# Nanobody variants against an FMN-binding domain-containing protein

The target was an FMN-binding domain-containing protein from Cetobacterium.

Target sequence: MKKILIFSFLISTLTFSSESIGVGKDDKYGYEIKLKLEKDSNGKIKNIEILEDNTKKSISRKALPKLIAEAKIKNSADIDSIAGATYTSDVFKKALKAALENTK

Starting nanobody, numbered sequentially like the target: QVQLVESGGGLVQAGDSLRLSCAASGRTSSNYYMGWFRQALGKEREFVAVIFWIGDVTYYTDSVKGRFTISRDNAKNTVYLQMNSLKPEDTAVYYCARGNPRWPEDYEDPEEYDYWGQGTQVTVSS

Predicted starting complex, target first:
Amino acid sequence: MKKILIFSFLISTLTFSSESIGVGKDDKYGYEIKLKLEKDSNGKIKNIEILEDNTKKSISRKALPKLIAEAKIKNSADIDSIAGATYTSDVFKKALKAALENTK
Amino acid sequence: QVQLVESGGGLVQAGDSLRLSCAASGRTSSNYYMGWFRQALGKEREFVAVIFWIGDVTYYTDSVKGRFTISRDNAKNTVYLQMNSLKPEDTAVYYCARGNPRWPEDYEDPEEYDYWGQGTQVTVSS
């Protein structure tokens, strides 16, 4: 009986990840972060990829891992800023908020 | 004490794939990070990739983005480096490293890592 083949086609349409782009920019220094947000089929943040980041690299290396981890855990852009990285934190949160709004 | 043992190195041809493993003995806390570094003959040890346990956040040096993937298996206390589309410039001794349980100031800096493996040679012929 080949009924499994028919169900295989139906299963392939049931789960999708979504992707969106978010850009955040500050007005004072022209800092900008562009990120790609991927959500799983349950709407949870699966991955955040930094596409462009013109902030200071030493500050980003310190702050972005923690910011990304917190955003994934909270499933939200409403996360704490990192001490000593206020501009990077703010620009990241704006970018993530924009990306999240693009998938709602 | 933490020990790190790399495996999976070898001699391959350009375009081949190779998977490195780093088995860690001992466990400190839930907030740590593990990375891969490499050192080509006559060069400084350089950052390749890192994975943070909290959030499974990953970063790669630019020359390996899209080709290399770092991943982990918590049940085995093991980190992997999947290396695809290998190039002769990827030839190096590959080291795995484990960092302090707190967030690093710079995950690309070898001084942020407290424990190191002995290394495994990867040689990519043209």

All structures and binding effects here are model predictions, and experiments might show otherwise.

## F52V

The binder's Phe52, in CDR2, packed against the target's Pro65. With F52V, the complex was predicted to be far looser than with the starting design, the incumbent. No reliable pose emerged, perhaps because valine could not cover the proline as an aromatic ring could.

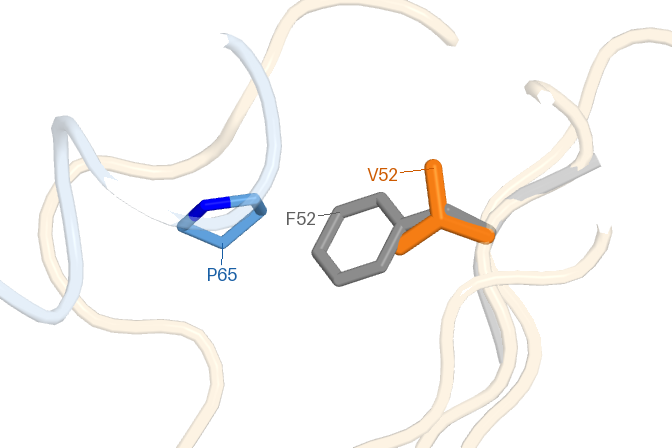
F52V laid onto the earlier pose, with the old side chain gray, the new one orange and the target's Pro65 blue. These views use one predicted model apiece and draw its polar contacts as dashes; the description keeps to bonds found in a majority of the models.

## P101T

The binder's Pro101, in CDR3, had no consistent target contact. Incorporating P101T boosted predicted affinity, and this variant became the incumbent. Threonine made no lasting contact either, so the contacts left the gain unexplained.

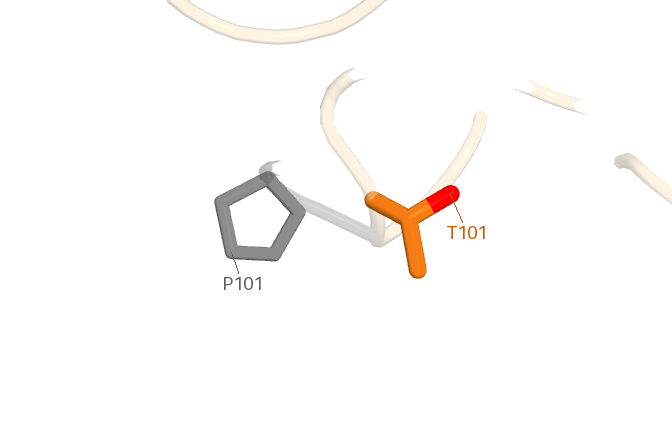
P101T, with no target residue close enough to draw.

## E105N

In CDR3, the binder's Glu105 packed against the target's Lys62 and formed a salt bridge with it. Swapping in E105N gave a stronger predicted binder, which was carried forward. Asparagine only grazed the target's Ser58, Arg61 and Lys62. The salt bridge was apparently dispensable, possibly because an exposed ion pair barely repays the cost of shedding water.

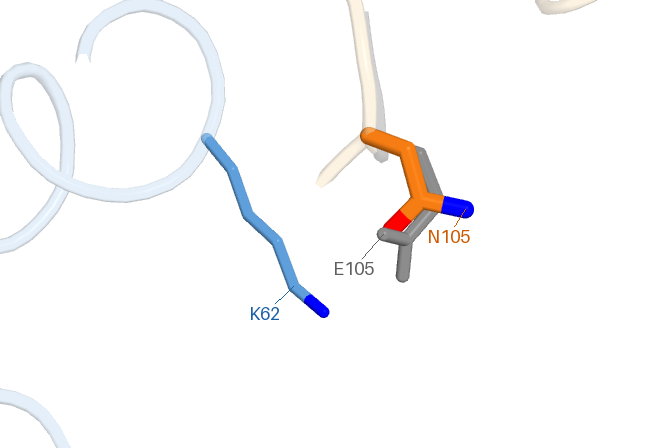
E105N with the target's Lys62.

## G55N

The binder's Gly55, in CDR2, made a backbone hydrogen bond to the target's Lys72. Once the binder acquired G55N, the modelled complex was much less stable. The variant could not be placed with confidence, suggesting that the loop needed glycine's small size or backbone freedom.

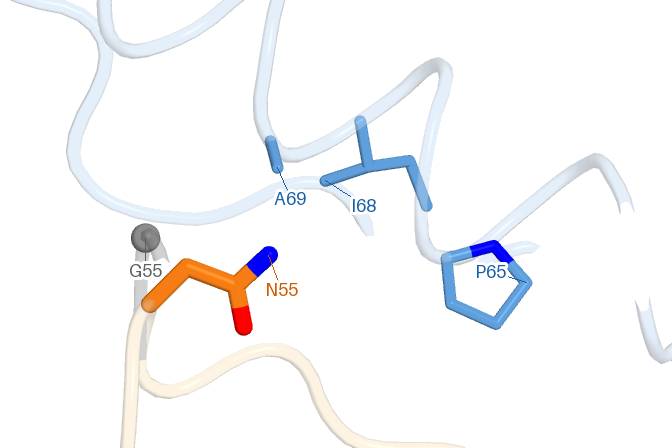
G55N with the target's Pro65, Ile68 and Ala69.

## F52G

This replacement removed the binder's Phe52 ring from the target's Pro65. The variant's predicted affinity came out far behind the incumbent's. As with valine, the pose was uncertain, again pointing to a need for the ring's broad nonpolar face.

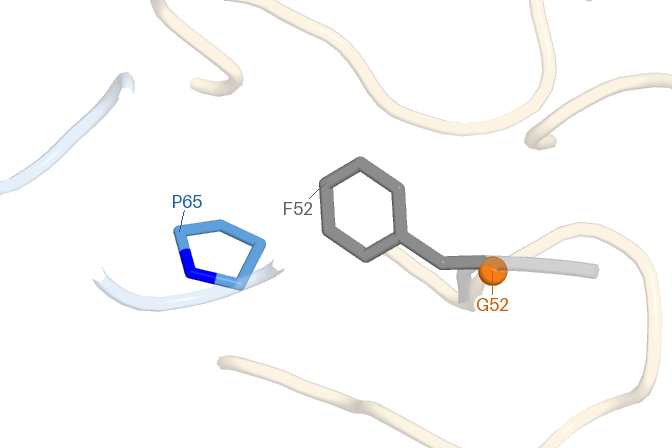
F52G laid onto the earlier pose, with the target's Pro65.

## W103S

The binder's Trp103, in CDR3, lay against the target's helical Pro65, Lys66 and Ala69. The complex bearing W103S was likely much looser than the incumbent's. It had no dependable pose, presumably because serine offered so little of the indole's packing surface.

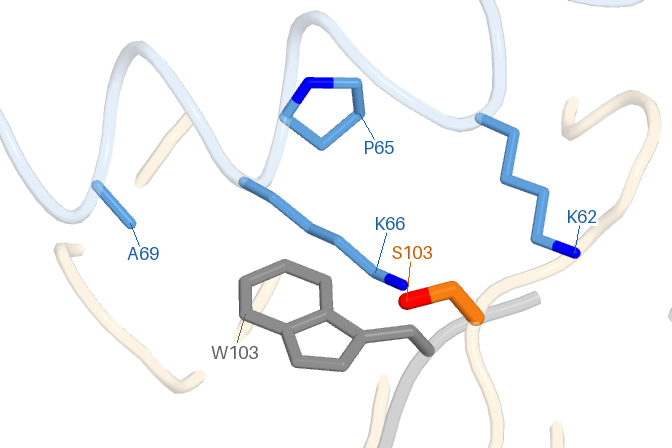
W103S with the target's Lys62, Pro65, Lys66 and Ala69.

## G55K

Lysine replaced the binder's Gly55, whose backbone bonded to the target's Lys72. Incorporating G55K sharply reduced predicted affinity. Yet the hydrogen bond survived, and the lysine added packing against the target's Lys72 and Ile73. Those contacts did not explain the loss; loop strain may have, perhaps compounded by neighboring positive charges.

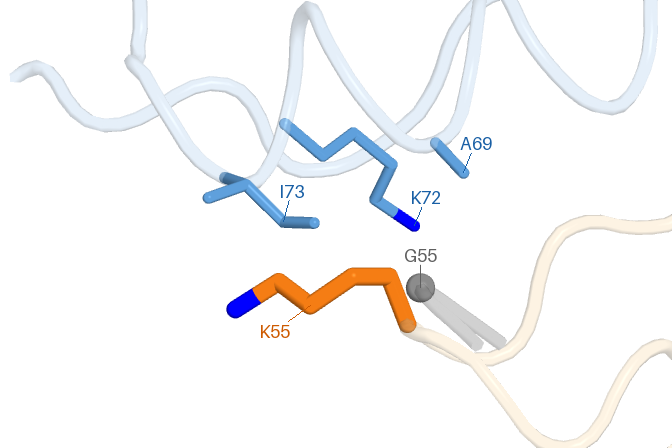
G55K with the target's Ala69, Lys72 and Ile73.

## W103E

Glutamate replaced the binder's Trp103, which covered the target's Pro65, Lys66 and Ala69. Swapping in W103E left a far weaker predicted binder. No convincing pose was found, so an acid near Lys66 seemed no substitute for aromatic packing.

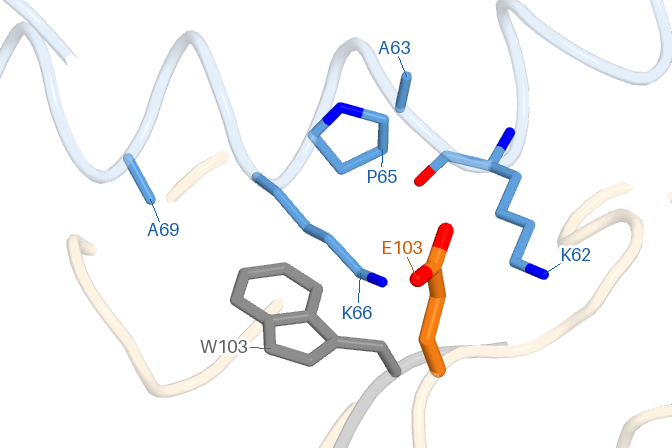
W103E laid onto the earlier pose, with the target's Lys62, Ala63, Pro65, Lys66 and Ala69.

## V57D

The binder's Val57, in CDR2, rested on the target's Ile68 and Ala69. With V57D, the complex was expected to be much less stable. Its arrangement was unresolved, plausibly because a carboxylate would lose water against this nonpolar patch without gaining a partner.

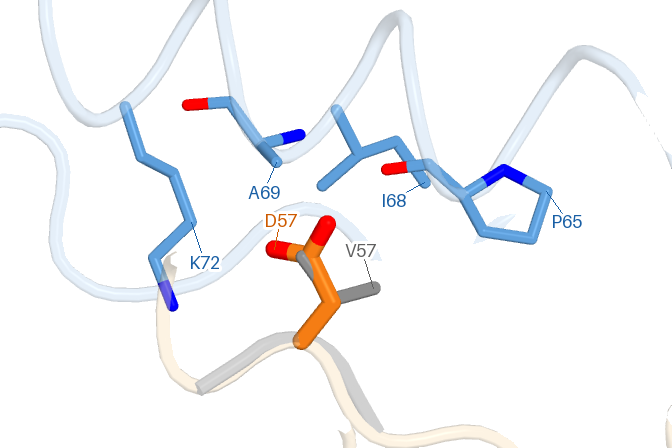
V57D laid onto the earlier pose, with the target's Pro65, Ile68, Ala69 and Lys72.

## G55S

This replacement put a small polar side chain on the binder's Gly55, the backbone partner of the target's Lys72. Predicted affinity came out well behind the incumbent's. Even serine yielded no reliable pose, strengthening the case for glycine itself.

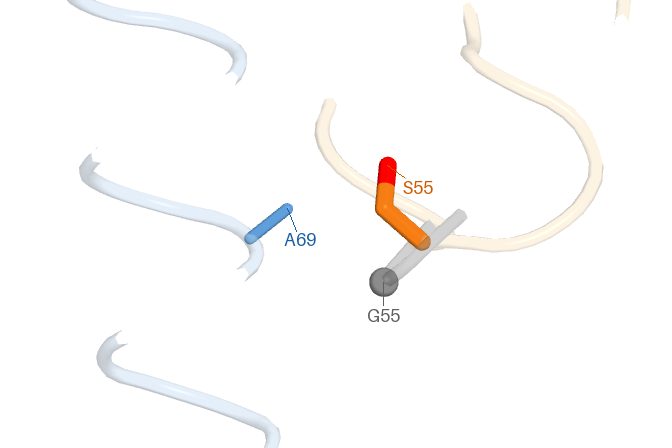
G55S laid onto the earlier pose, with the target's Ala69.

## P104F

The binder's Pro104, in CDR3, only brushed the target's Lys62. The complex bearing P104F was predicted to be far looser. It lacked a trustworthy pose; proline may have held the loop in shape for the adjacent Trp103, or the larger ring may not have fitted.

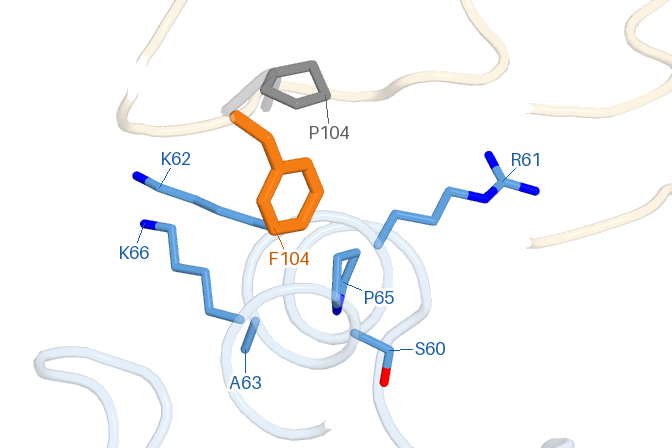
P104F laid onto the earlier pose, with the target's Ser60, Arg61, Lys62, Ala63, Pro65 and Lys66.

## G55T

Threonine replaced the binder's Gly55, where the backbone met the target's Lys72. Incorporating G55T greatly reduced computed affinity, and the pose was uncertain. Four different side chains had now fared badly, consistent with a backbone geometry or tight space suited to glycine.

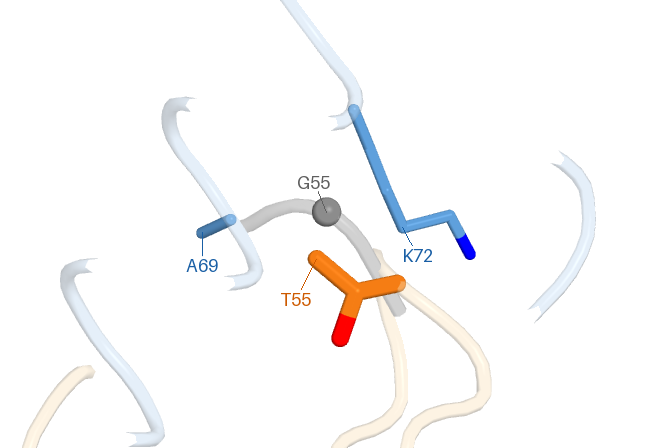
G55T with the target's Ala69 and Lys72.

## Y107W

The binder's Tyr107, in CDR3, packed against the target's Arg61 and Pro65. Swapping in Y107W gave a weaker predicted binder. Tryptophan kept both contacts, but the binder's Trp103 lost its packing on the target's Ala69, suggesting that the bulkier ring disturbed how the loop sat.

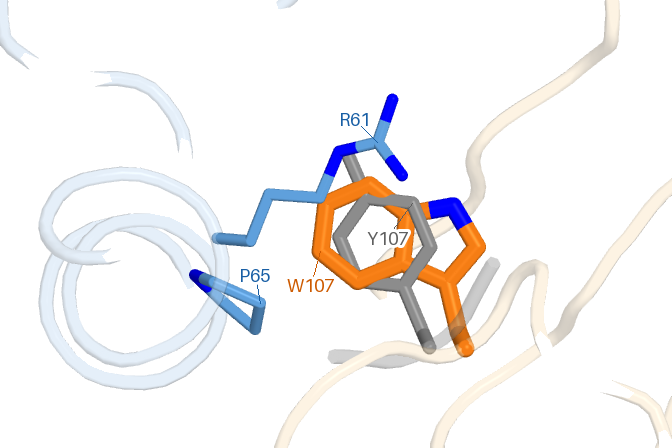
Y107W with the target's Arg61 and Pro65.

## W103L

Leucine replaced the binder's Trp103 over the target's Pro65, Lys66 and Ala69. With W103L, the modelled complex was far less stable and had no convincing pose. Taken with serine and glutamate, this implied that the site needed a large, flat surface, and that hydrophobicity alone was insufficient.

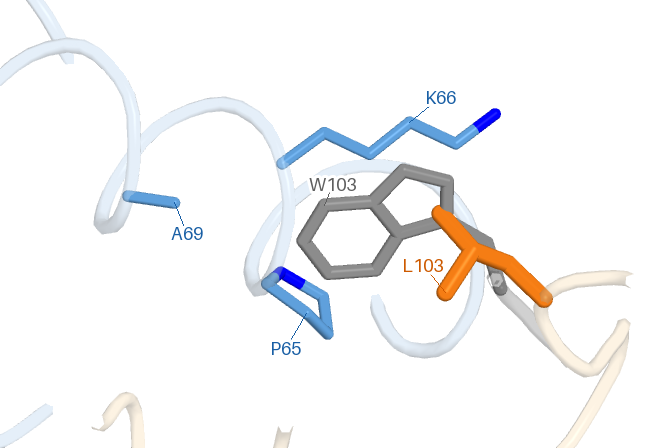
W103L laid onto the earlier pose, with the target's Pro65, Lys66 and Ala69.

## E108Y

The binder's Glu108, in CDR3, both packed against and formed a salt bridge with the target's Arg61. The E108Y variant came out ahead in predicted affinity and became the incumbent. Tyrosine kept the packing without the salt bridge. Aromatic rings can lie favorably against arginine, and the binder's Asp106 may have supplied enough countercharge.

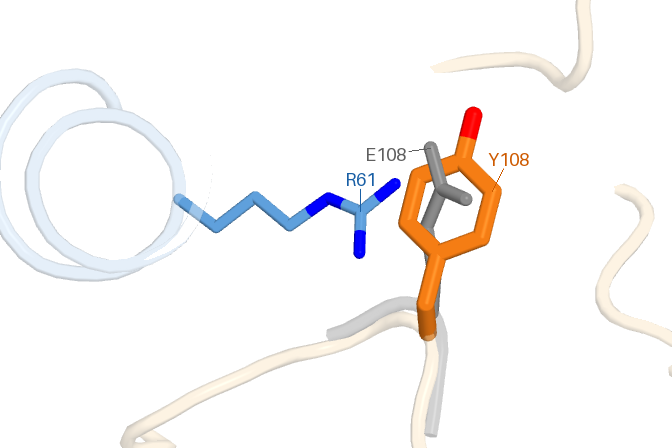
E108Y with the target's Arg61.

## P104Y

Tyrosine replaced the binder's Pro104, which had marginal contact with the target's Lys62. The resulting complex was likely much looser than the incumbent's. As with phenylalanine, no dependable pose emerged, and lost loop rigidity could not be separated from added bulk as the cause.

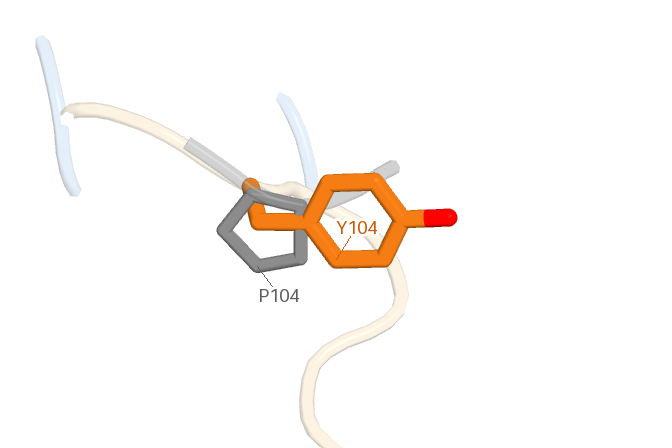
P104Y laid onto the earlier pose, with no target residue close enough to draw.

## N105V

In the incumbent as now modelled, the binder's Asn105 made a hydrogen bond to the target's Lys62. Incorporating N105V reduced predicted affinity. Valine, whose side chain cannot hydrogen-bond, merely skimmed the target's Ser58, Arg61 and Lys62. Since asparagine had also beaten glutamate, a neutral polar group seemed to suit this position.

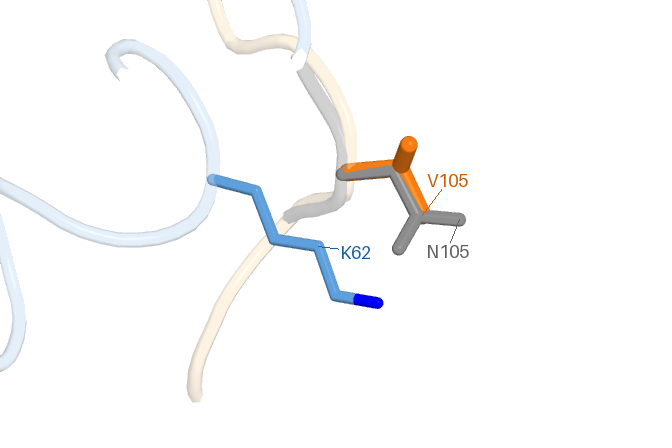
N105V with the target's Lys62.

## Y107S

Serine replaced the binder's Tyr107, which lay against the target's Arg61 and Pro65. Swapping in Y107S produced a weaker predicted binder. Serine held no consistent contact, and new packing between the binder's Tyr59 and the target's Ile68 apparently did not compensate. With both a larger and a smaller residue trailing, tyrosine looked well sized.

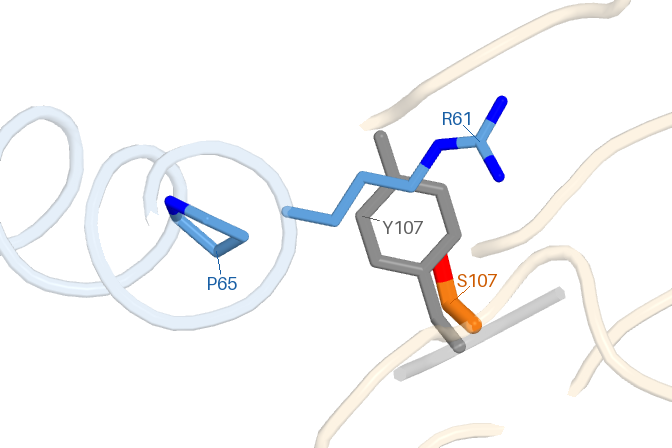
Y107S with the target's Arg61 and Pro65.

## Y59L

The binder's Tyr59, in CDR2, packed against the target's Pro65. Once the binder acquired Y59L, the complex was predicted to be more stable, and the replacement was kept. Leucine maintained that packing, while the binder's framework Lys65 gained a hydrogen bond to the backbone of the target's Ile50, in a strand. The smaller side chain may have let the framework settle closer.

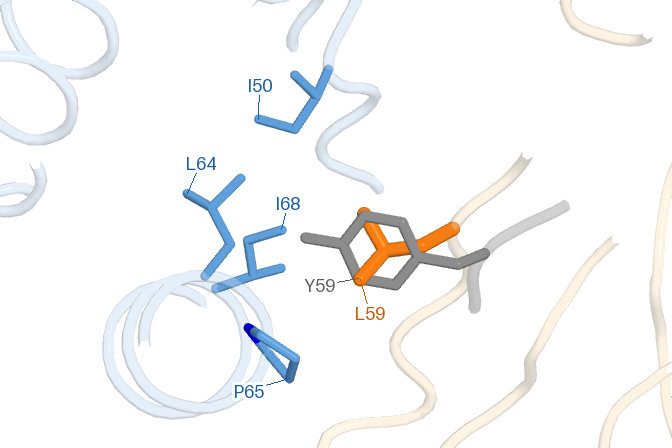
Y59L with the target's Ile50, Leu64, Pro65 and Ile68.

## The resulting design

The best design combined P101T, E105N, E108Y and Y59L. It was predicted to bind far better than the starting nanobody, with a confidently modelled interface.

Final sequence: QVQLVESGGGLVQAGDSLRLSCAASGRTSSNYYMGWFRQALGKEREFVAVIFWIGDVTLYTDSVKGRFTISRDNAKNTVYLQMNSLKPEDTAVYYCARGNTRWPNDYYDPEEYDYWGQGTQVTVSS

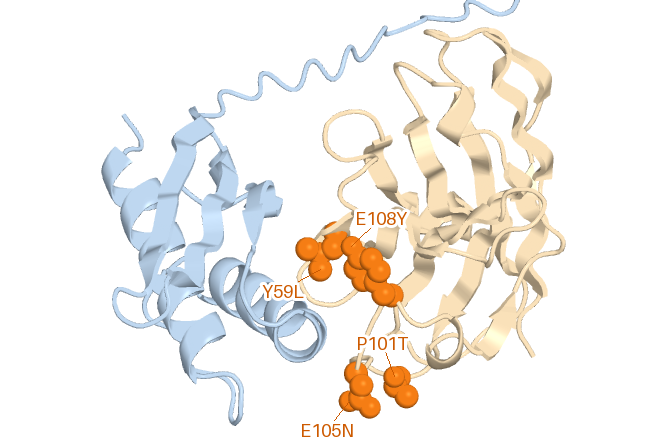
The final complex, with the target pale blue, the binder pale orange and side chains that differ from the start as orange spheres.

## What the predictions favored against this target

The interface centered on the target's helical surface around Pro65, which the binder covered with Phe52, Leu59, Trp103 and Tyr107. The predictions favored large aromatics at binder positions 52 and 103, tyrosine at 107 and leucine over tyrosine at 59. The binder's nonpolar Val57 suited the target's Ile68 and Ala69.

The target's Arg61 was best served by the binder's Asp106 salt bridge, itself never varied, together with Tyr107 and Tyr108. Near the target's Lys62, neutral Asn105 was preferred, although its hydrogen bond did not appear in every model. The backbones of the binder's Gly55 and Asp56 bonded to the target's Lys72, and the binder's Lys65 reached the backbone of the target's Ile50. Threonine was favored at binder position 101 without any steady contact.

The predictions argued against shrinking the binder's Phe52 or Trp103, resizing Tyr107, putting an acid at 57, giving Gly55 a side chain or replacing Pro104 with an aromatic. Although this face of the target was rich in positive charge, two of the binder's glutamates were better replaced by neutral residues, so close packing and loop shape appeared to matter more than the number of salt bridges.